# Design review of a minibinder against an Mrr-like domain protein

The target was a bacterial protein annotated as containing a restriction system Mrr-like N-terminal domain, and the sequence used may represent a single domain of it.

Target sequence: MAVQGAASTQGLGSTGLTDQLTPRQMFCAPLLSALLFGGGSAGISDIYVHIRDIVPLSARDWESNPLERRLARWHTSLARAVHDFVNLGVFKEDGHARWGITEKGFAVAREFGLVTHDGVLIDRSLLRKQLYEFAAEFEKMYKVVTRPNPPPPIVVTEG

Starting binder, 81 residues: MDRDLIEALADIINEAGPGQLMVYVGDSTEPVTGEELLARHDSGRITDDTMIRLKLRAASQEKTDDLYDRVEAAMDAVAAR

Structure prediction before any mutation:
């Protein structure tokens, strides 16, 4: 069990640790930053390490996935957020078990303050501090983009 | 594997319609129907070590979200018992 409660004074605390799966929107800014810190691309293992470092995962998030018992529930939640980004054109496949940021993805990252105009990446402590605010901002963007048209079919290789 | 989870997944496959939720058992390259999934479970060919893989190709994001939500609800129901 990850000890995340002390770092989560911003209201991610007891509900995130005990009762609820982390909403998929909470993974959006951490996902973008994972790829940014990787120079625009990151392998899934490095993404998982970054997610565990930034997101205060709950006990529910760590429950075994009954369909693939070597994975936790939060891995499914993360995959949903990745699918959102692929559908929005923010992420692209970049090899086996690797995701890359698109040009649109860099624009989104800049708009939300994950990287400055001069290319300076957000500090990890600031990212943790503003995690809920980022989740709310991504939720708004997601609702606007997903309303007007059906997305293209998502073809996902498991990996 | 819990039969209630398998039955719920079979129902989701049947209700999603052809080509929208593809479910694979283990390393198989052929998706199963809901009936085949149940038949495999009932004949002992799905165990606690069996991996069940999902691929979504729904017509819209709203449908994709619905399918994910239903699968997660089924997993939650099994975990709660």
């Amino acid at each position: 069990m990850a000890v995340q409660g002390a770092a989560s004074t911003q209201g991610l605390g007891s509900t995130g640790l005990t009762d609820q799966l982390t909403p998929r929107q909470m993974f959006c800014a951490p996902l973008l930053s994972a790829l940014l810190f990787g120079g625009g691309s990151a392998g899934i293992s490095d993404i998982y390490v970054h997610i565990r470092d930034i997101v205060p995962l709950s006990a529910r998030d760590w429950e075994s996935n009954p369909l693939e018992r070597r994975l936790a529930r939060w891995h499914t939640s993360l995959a949903r957020a990745v699918h959102d980004f692929v559908n929005l054109g923010v992420f692209k496949e970049d090899g086996h078990a690797r995701w890359g940021i698109t040009e649109k993805g860099f624009a989104v990252a800049r708009e939300f303050g994950l990287v400055t105009h001069d290319g300076v990446l957000i500090d990890r402590s600031l990212l943790r501090k503003q995690l809920y605010e980022f989740a709310a901002e991504f939720e708004k963007m997601y609702k606007v983009v997903t309303r007007p048209n059906p997305p293209p079919p998502i073809v996902v290789t498991e990996g | 594997m819990d039969r209630d989870l398998i039955e719920a997944l079979a129902d989701i496959i049947n209700e999603a319609g052809p080509g929208q939720l593809m479910v694979y058992v283990g390393d198989s390259t052929e998706p199963v129907t809901g009936e085949e999934l149940l038949a495999r479970h009932d004949s002992g060919r799905i165990t606690d070590d069996t991996m069940i893989r999902l691929k979504l190709r729904a017509a819209s994001q709203e449908k994709t979200d619905d399918l994910y939500d239903r699968v997660e609800a089924a997993m939650d129901a099994v975990a709660a018992r």

The site on the target had two parts: a loop presenting nonpolar P66 and L67 next to charged E68 and R69, and a helical surface carrying R24, R60, R73, R80 and D84. All structures and effects described here were predicted by modelling, and none was checked by experiment.

In the starting design, binder M1, L5, I52, L54 and M75 gathered around target L67, with I52 also making a backbone-to-backbone hydrogen bond to it. Binder M51 lay against target E68, and binder D48 paired with target R69. From the binder's third helix, D65, D69, E72 and D76 formed salt bridges with the helical arginines, while Y68 rested on target R80 and Q61 hydrogen-bonded to target D84. Each mutant was made from the running best and compared with it.

## D to W at position 48 and D to E at position 76

With W48 and E76, the binder ranked worse than the start. Binder D48, in a loop, had formed a salt bridge with target R69, and D76 had bridged from the third helix to target R60 and R73. Tryptophan removed one charge and glutamate lengthened the reach of the other. The mutant could not be placed reliably on the target, neither substitution could be singled out, and both were dropped.

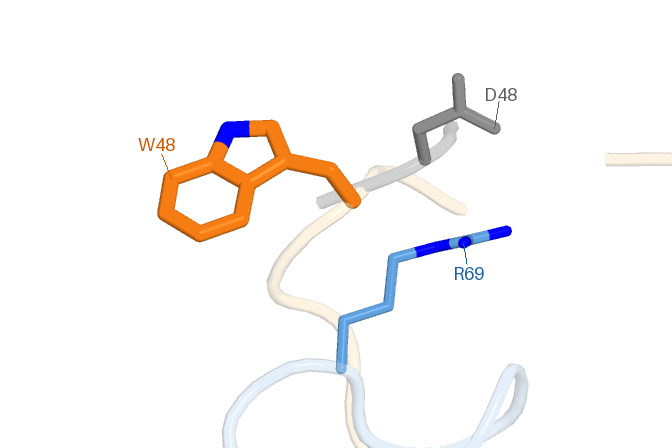
D to W at position 48 is overlaid on the earlier pose near target R69, with the old side chain gray, the new one orange and target residues blue. Each close-up shows one of several predicted models, with close polar atoms joined by dashes; the text follows the consensus of the predictions, so the two can differ.

## M to A at position 51

Alanine at this loop position was predicted to make the design bind far more tightly. It lay against target E68, as methionine had, but the binder shifted and its D48 lost the salt bridge to target R69. In the new arrangement, binder R53 paired with target E68. The smaller side chain may have let the binder settle more comfortably against the target loop. This mutant became the running best.

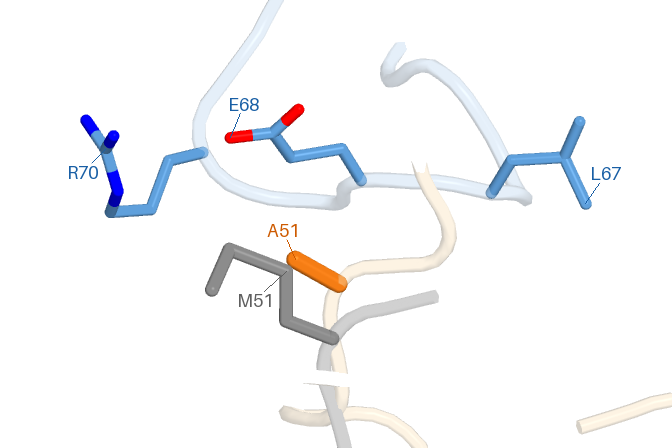
M to A at position 51 is shown with target L67, E68 and R70.

## L to F at position 9

The calculation strongly disfavored phenylalanine here. L9, in the binder's first helix, had only grazed target L67, and the mutant gave no dependable bound structure. A rigid aromatic ring may have crowded the residues around target L67 or disturbed the binder's own core. Leucine was retained.

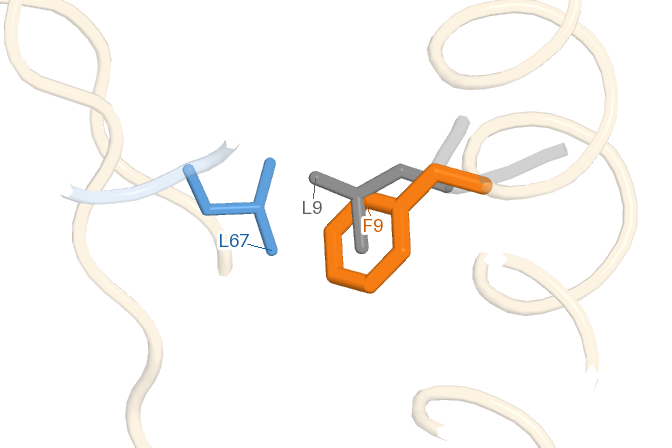
L to F at position 9 appears beside target L67.

## E to N at position 15 and R to N at position 53

The two asparagines were expected to reduce affinity. Position 15, in the first helix, had no lasting contact with the target before or after. R53, on the binder's second strand, had formed a salt bridge with target E68, which the shorter, neutral N53 scarcely reached. That loss was the likelier cause, and although the binder moved enough to bring its L9 against target L67, the pair was discarded.

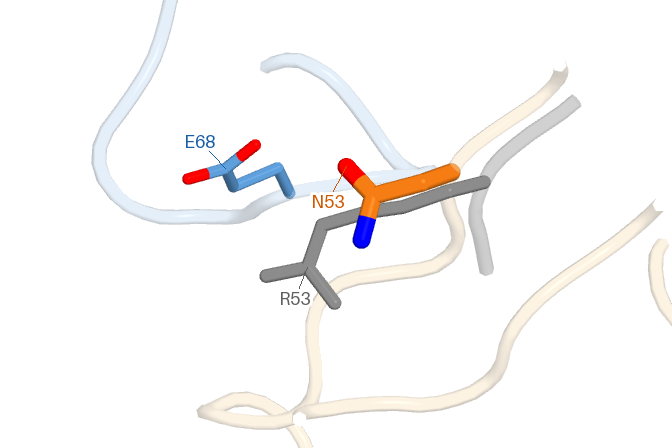
R to N at position 53 is drawn with target E68.

## I to V at position 52 and L to P at position 54

V52 and P54 together left the modelled interaction about as strong as before. Both sat on the binder's second strand. Valine preserved the backbone hydrogen bond and nonpolar contact with target L67, while proline met that same residue, which binder L54 no longer steadily touched in the running best. The binder shifted, and its D48 gained a backbone hydrogen bond to target R69. The added contacts brought no net benefit, so the running best stood.

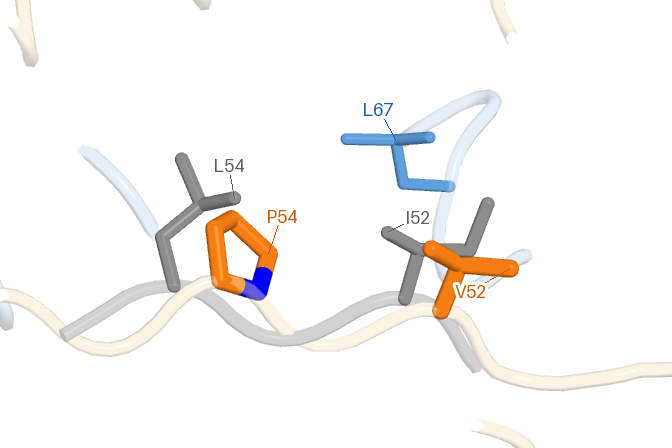
I to V at position 52 and L to P at position 54 are shown with target L67.

## L to P at position 54

On its own, P54 ranked far worse. The binder moved, and neither leucine nor proline held a consistent target contact, so no lost contact explained the drop. Proline restricts the backbone and lacks an amide hydrogen, which may have strained the strand. Comparison with the preceding mutant suggested that it was accommodated with valine at position 52 but not with isoleucine. This mutant was set aside.

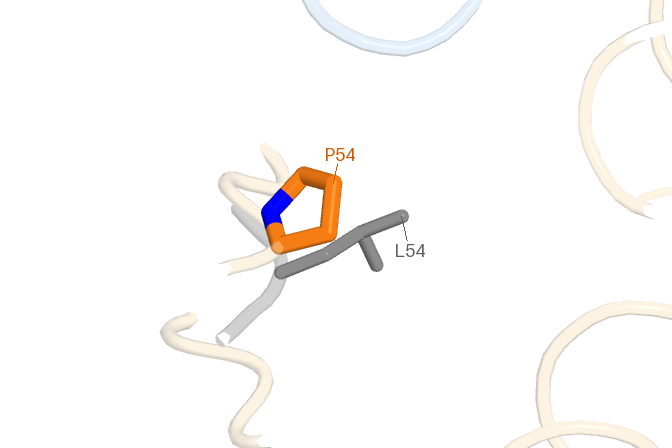
L to P at position 54 is shown with no target residue near enough to draw.

## E to L at position 72 and D to E at position 76

The modelled interaction became much weaker with L72 and E76. Both substitutions fell on the acidic face of the third helix, where binder E72 had paired with target R80, and binder D76 with target R60 and R73. No trustworthy placement emerged. Leucine cannot form a salt bridge, which offered a plausible cause, but the longer acid at position 76 may also have contributed. Neither was kept.

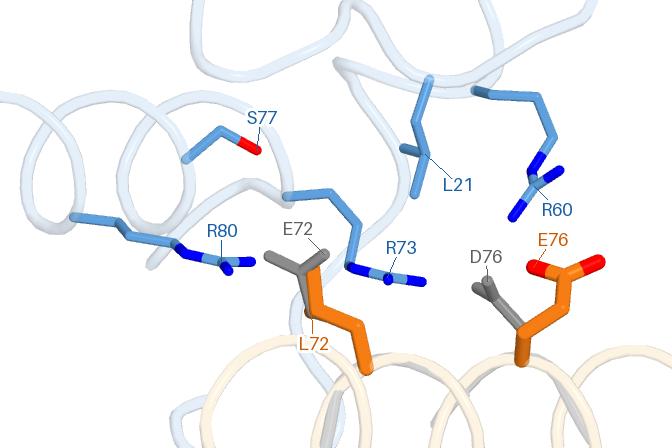
E to L at position 72 and D to E at position 76 are overlaid on the earlier pose with target L21, R60, R73, S77 and R80.

## S to L at position 60 and K to Y at position 63

The mutant carrying L60 and Y63 was predicted to bind far more weakly and was dropped. Neither binder S60, in a loop, nor K63, in the third helix, had engaged the target consistently, and the mutant's position on the target was uncertain. The contacts did not explain this result.

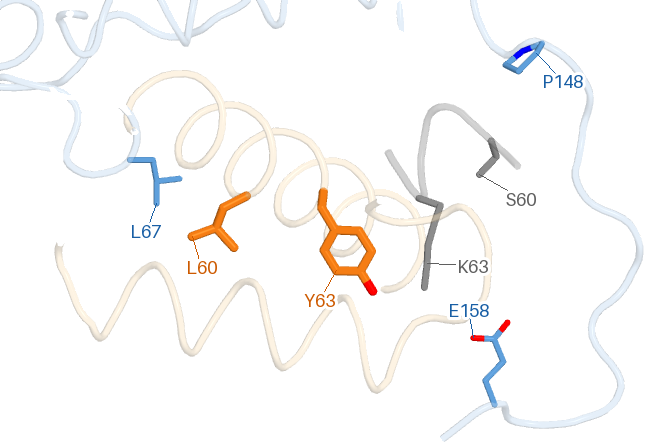
S to L at position 60 and K to Y at position 63 appear with target L67, P148 and E158.

## M to L at position 1 and M to L at position 75

Replacing both methionines with leucine was heavily disfavored by the calculation. Binder M1 had touched target L67, while M75 had reached from the third helix to target P66, L67 and R73. The new contacts could not be assigned. Branched leucine may have fitted less well than flexible methionine, though which position mattered remained unresolved. Both methionines stayed.

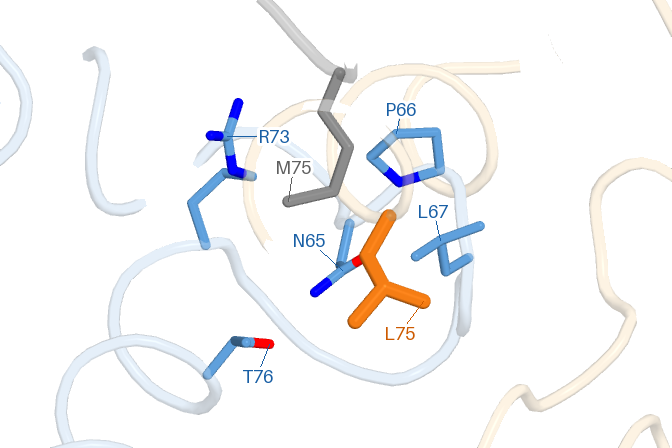
M to L at position 75 is superimposed on the earlier pose among target N65, P66, L67, R73 and T76.

## A to K at position 51

Lysine at position 51 ranked worse than alanine. It still lay against target E68 but formed no salt bridge with it, despite the opposite charge. The binder shifted, and its R53 picked up a salt bridge to target E158. As with methionine, a long side chain seemed to suit this loop position poorly, and A51 was retained.

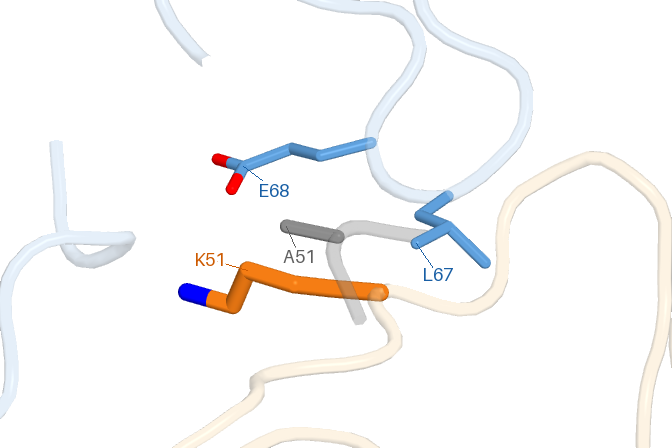
A to K at position 51 is shown beside target L67 and E68.

## D to T at position 65

Threonine at this third-helix position was expected to lower affinity. Binder D65 had formed salt bridges with target R24 and R80 and a backbone hydrogen bond to R80, while lying near the like charge of target D84. In the shifted complex, threonine only brushed R24. Attraction to the arginines apparently outweighed any repulsion from D84, and the substitution was rejected.

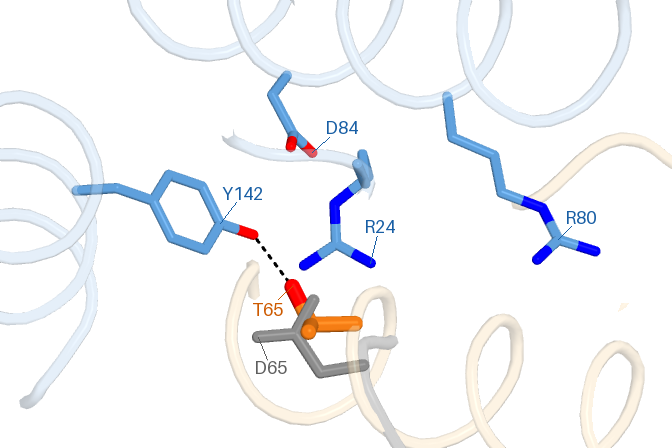
D to T at position 65 is drawn with target R24, R80, D84 and Y142.

## D to S at position 65

With serine, the modelled interaction also got weaker. Binder S65 hydrogen-bonded to target R80 but made neither of aspartate's salt bridges. As the binder moved, its Y68 came against target H83 and its Q61 lost the hydrogen bond to target D84. The threonine and serine results together suggested that a hydroxyl could not stand in for the negative charge, so D65 remained.

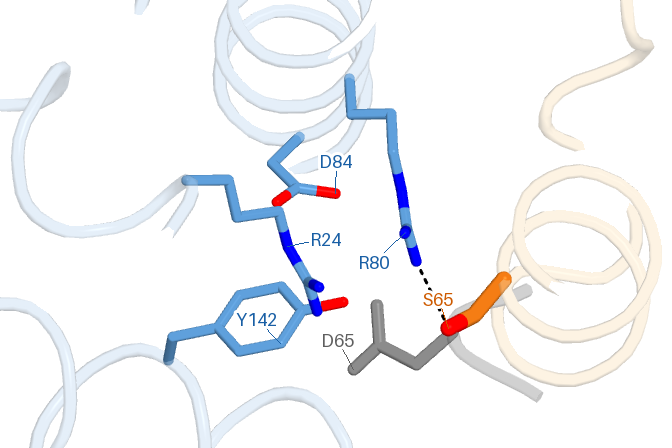
D to S at position 65 is drawn with target R24, R80, D84 and Y142.

## I to L at position 52 and Y to D at position 68

Combining L52 with D68 produced a large drop in predicted affinity. Binder I52 had held target L67 through both backbone and side chain, and binder Y68 had lain against target R80. The mutant had no well-defined bound arrangement. Aspartate could in principle attract the arginine, but it gave up tyrosine's broad surface, and leucine lacks the beta branching that suits a strand. Either loss may have mattered, and both substitutions were discarded.

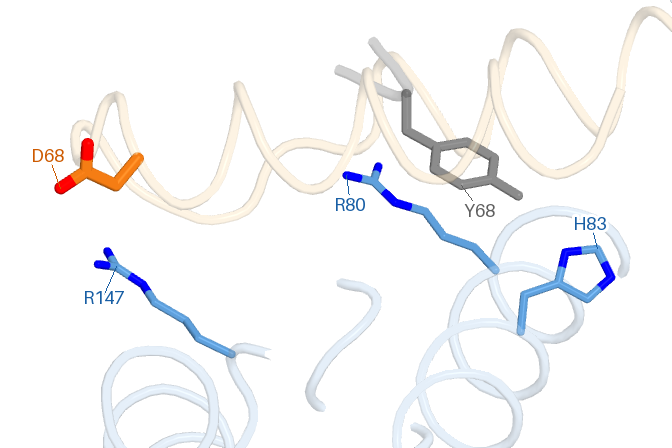
Y to D at position 68 is overlaid on the earlier pose with target R80, H83 and R147.

## R to N at position 53

N53 alone was disfavored by the calculation. Binder R53 had paired with target E68 despite the nearby positive charge of target R70, whereas asparagine kept no regular contact once the binder shifted. This supported the inference that position 53 had hurt the earlier double asparagine mutant. Arginine was kept.

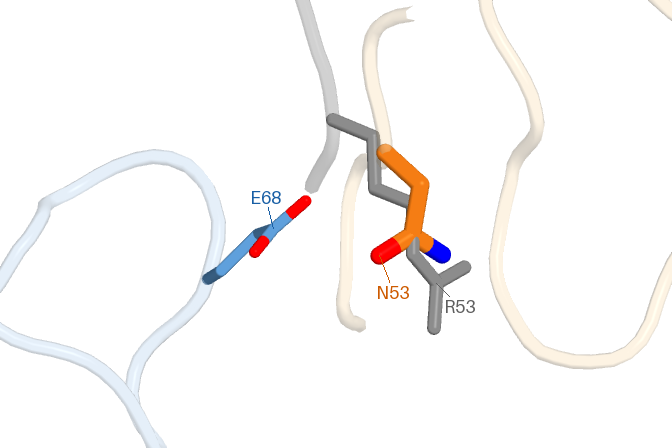
R to N at position 53 appears with target E68.

## R to E at position 53 and M to H at position 75

The design with E53 and H75 ranked far worse and was not pursued. Its placement was too uncertain to give contacts. The charge reversal put an acid where binder R53 had paired with target E68, and histidine put a polar ring where binder M75 had nestled against target P66, L67 and R73. Both were plausible liabilities, but their effects were not separated.

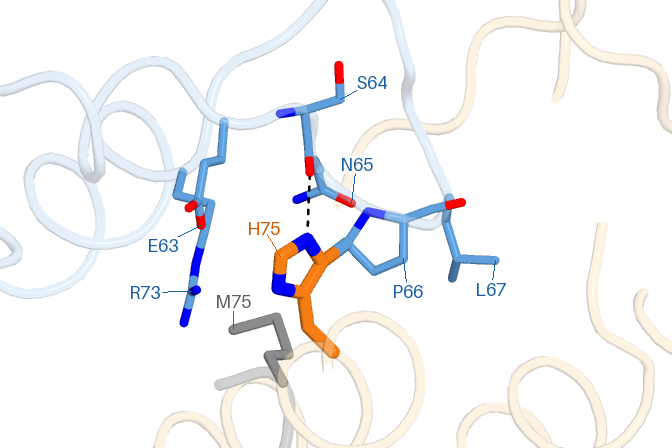
M to H at position 75 is shown with target E63, S64, N65, P66, L67 and R73.

## E to D at position 15 and L to I at position 56

Together, D15 and I56 were expected to enhance affinity. Position 15 still had no steady part in the interface. On the second strand, isoleucine lay against target H83, where leucine had made no persistent contact, and the binder shifted so that its Y68 met H83 as well. This broader packing probably accounted for the gain, although I56 was not examined alone. Both substitutions entered the running best.

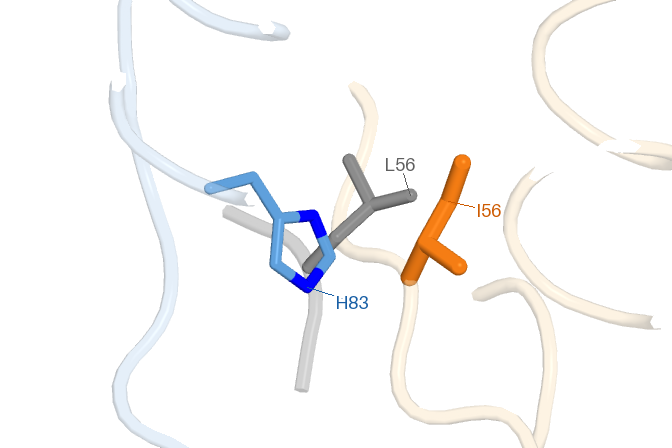
L to I at position 56 is shown next to target H83.

## I to V at position 52 and L to P at position 54, with D15 and I56

In this background, the V52 and P54 mutant was predicted to bind more tightly. Valine again preserved the backbone hydrogen bond and packing with target L67. Proline made full contact with L67, which binder L54 had only skimmed, and binder L9 joined the cluster. The pair had been neutral earlier, so the preceding shift may have positioned the binder to enclose L67 more snugly. Both substitutions were carried forward.

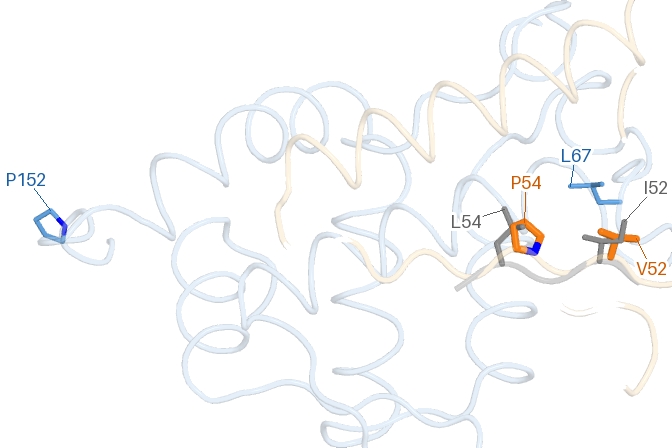
I to V at position 52 and L to P at position 54 appear with target L67 and P152.

## A to Y at position 51 and D to R at position 76

Y51 and R76 greatly weakened the modelled interaction. Binder A51 had sat against target E68, and binder D76 had retained its salt bridge with target R73. No reliable complex was obtained. Tyrosine restored bulk where alanine had done best, and arginine put a positive charge where an acid had faced R73, so either could have been responsible. Neither was adopted.

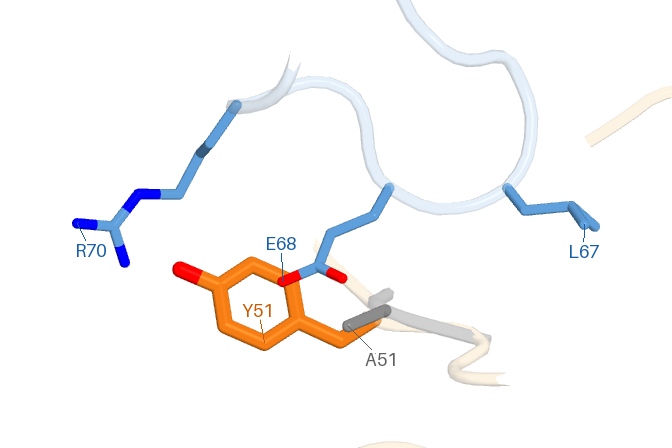
A to Y at position 51 is superimposed on the earlier pose with target L67, E68 and R70.

## The final design

The best design combined E to D at position 15, M to A at position 51, I to V at position 52, L to P at position 54 and L to I at position 56. It ranked far better than the start, and its interface was predicted with confidence.

Final sequence: MDRDLIEALADIINDAGPGQLMVYVGDSTEPVTGEELLARHDSGRITDDTAVRPKIRAASQEKTDDLYDRVEAAMDAVAAR

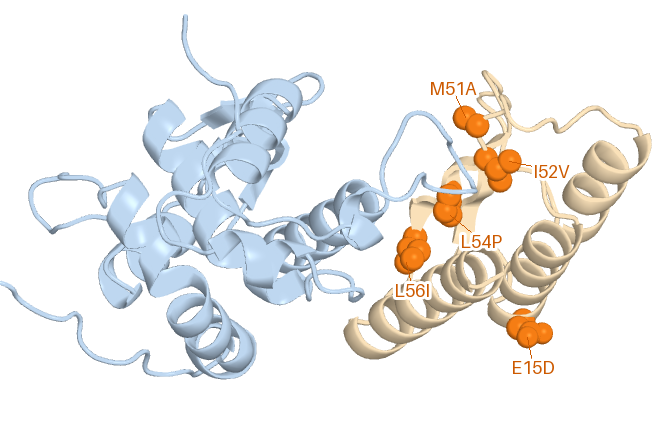
The whole final complex is shown with the target pale blue, the binder pale orange and the side chains that differ from the start as orange spheres.

## What the target wanted from a binder

At the target loop, the predictions favored a nonpolar enclosure for L67, built from binder M1, L5, L9, V52, P54 and M75 and anchored by the backbone hydrogen bond from position 52. Beside target E68, they preferred a small residue at binder position 51 and arginine at 53, although that arginine ended up packing against E68 without a salt bridge.

On the target's helical surface, they favored an acidic binder helix, with D65 facing target R24 and R80, D69 and E72 facing R80, and D76 facing R73. The evidence was most direct for D65. Binder I56 and Y68 supplied packing around target H83, with Y68 also hydrogen-bonding to it and covering target R80, while polar binder Q61 hydrogen-bonded to target D84 and N87.

The calculations argued against long side chains at binder position 51, phenylalanine at 9, the neutral replacements tried at 53 and 65, and P54 without V52. Changes at 68, 72, 75 and 76 fared poorly too, though only in paired substitutions, as did the pair at 60 and 63, which had no steady target contacts. The predicted benefit of V52 with P54 depended on context, appearing only once D15 and I56 were present.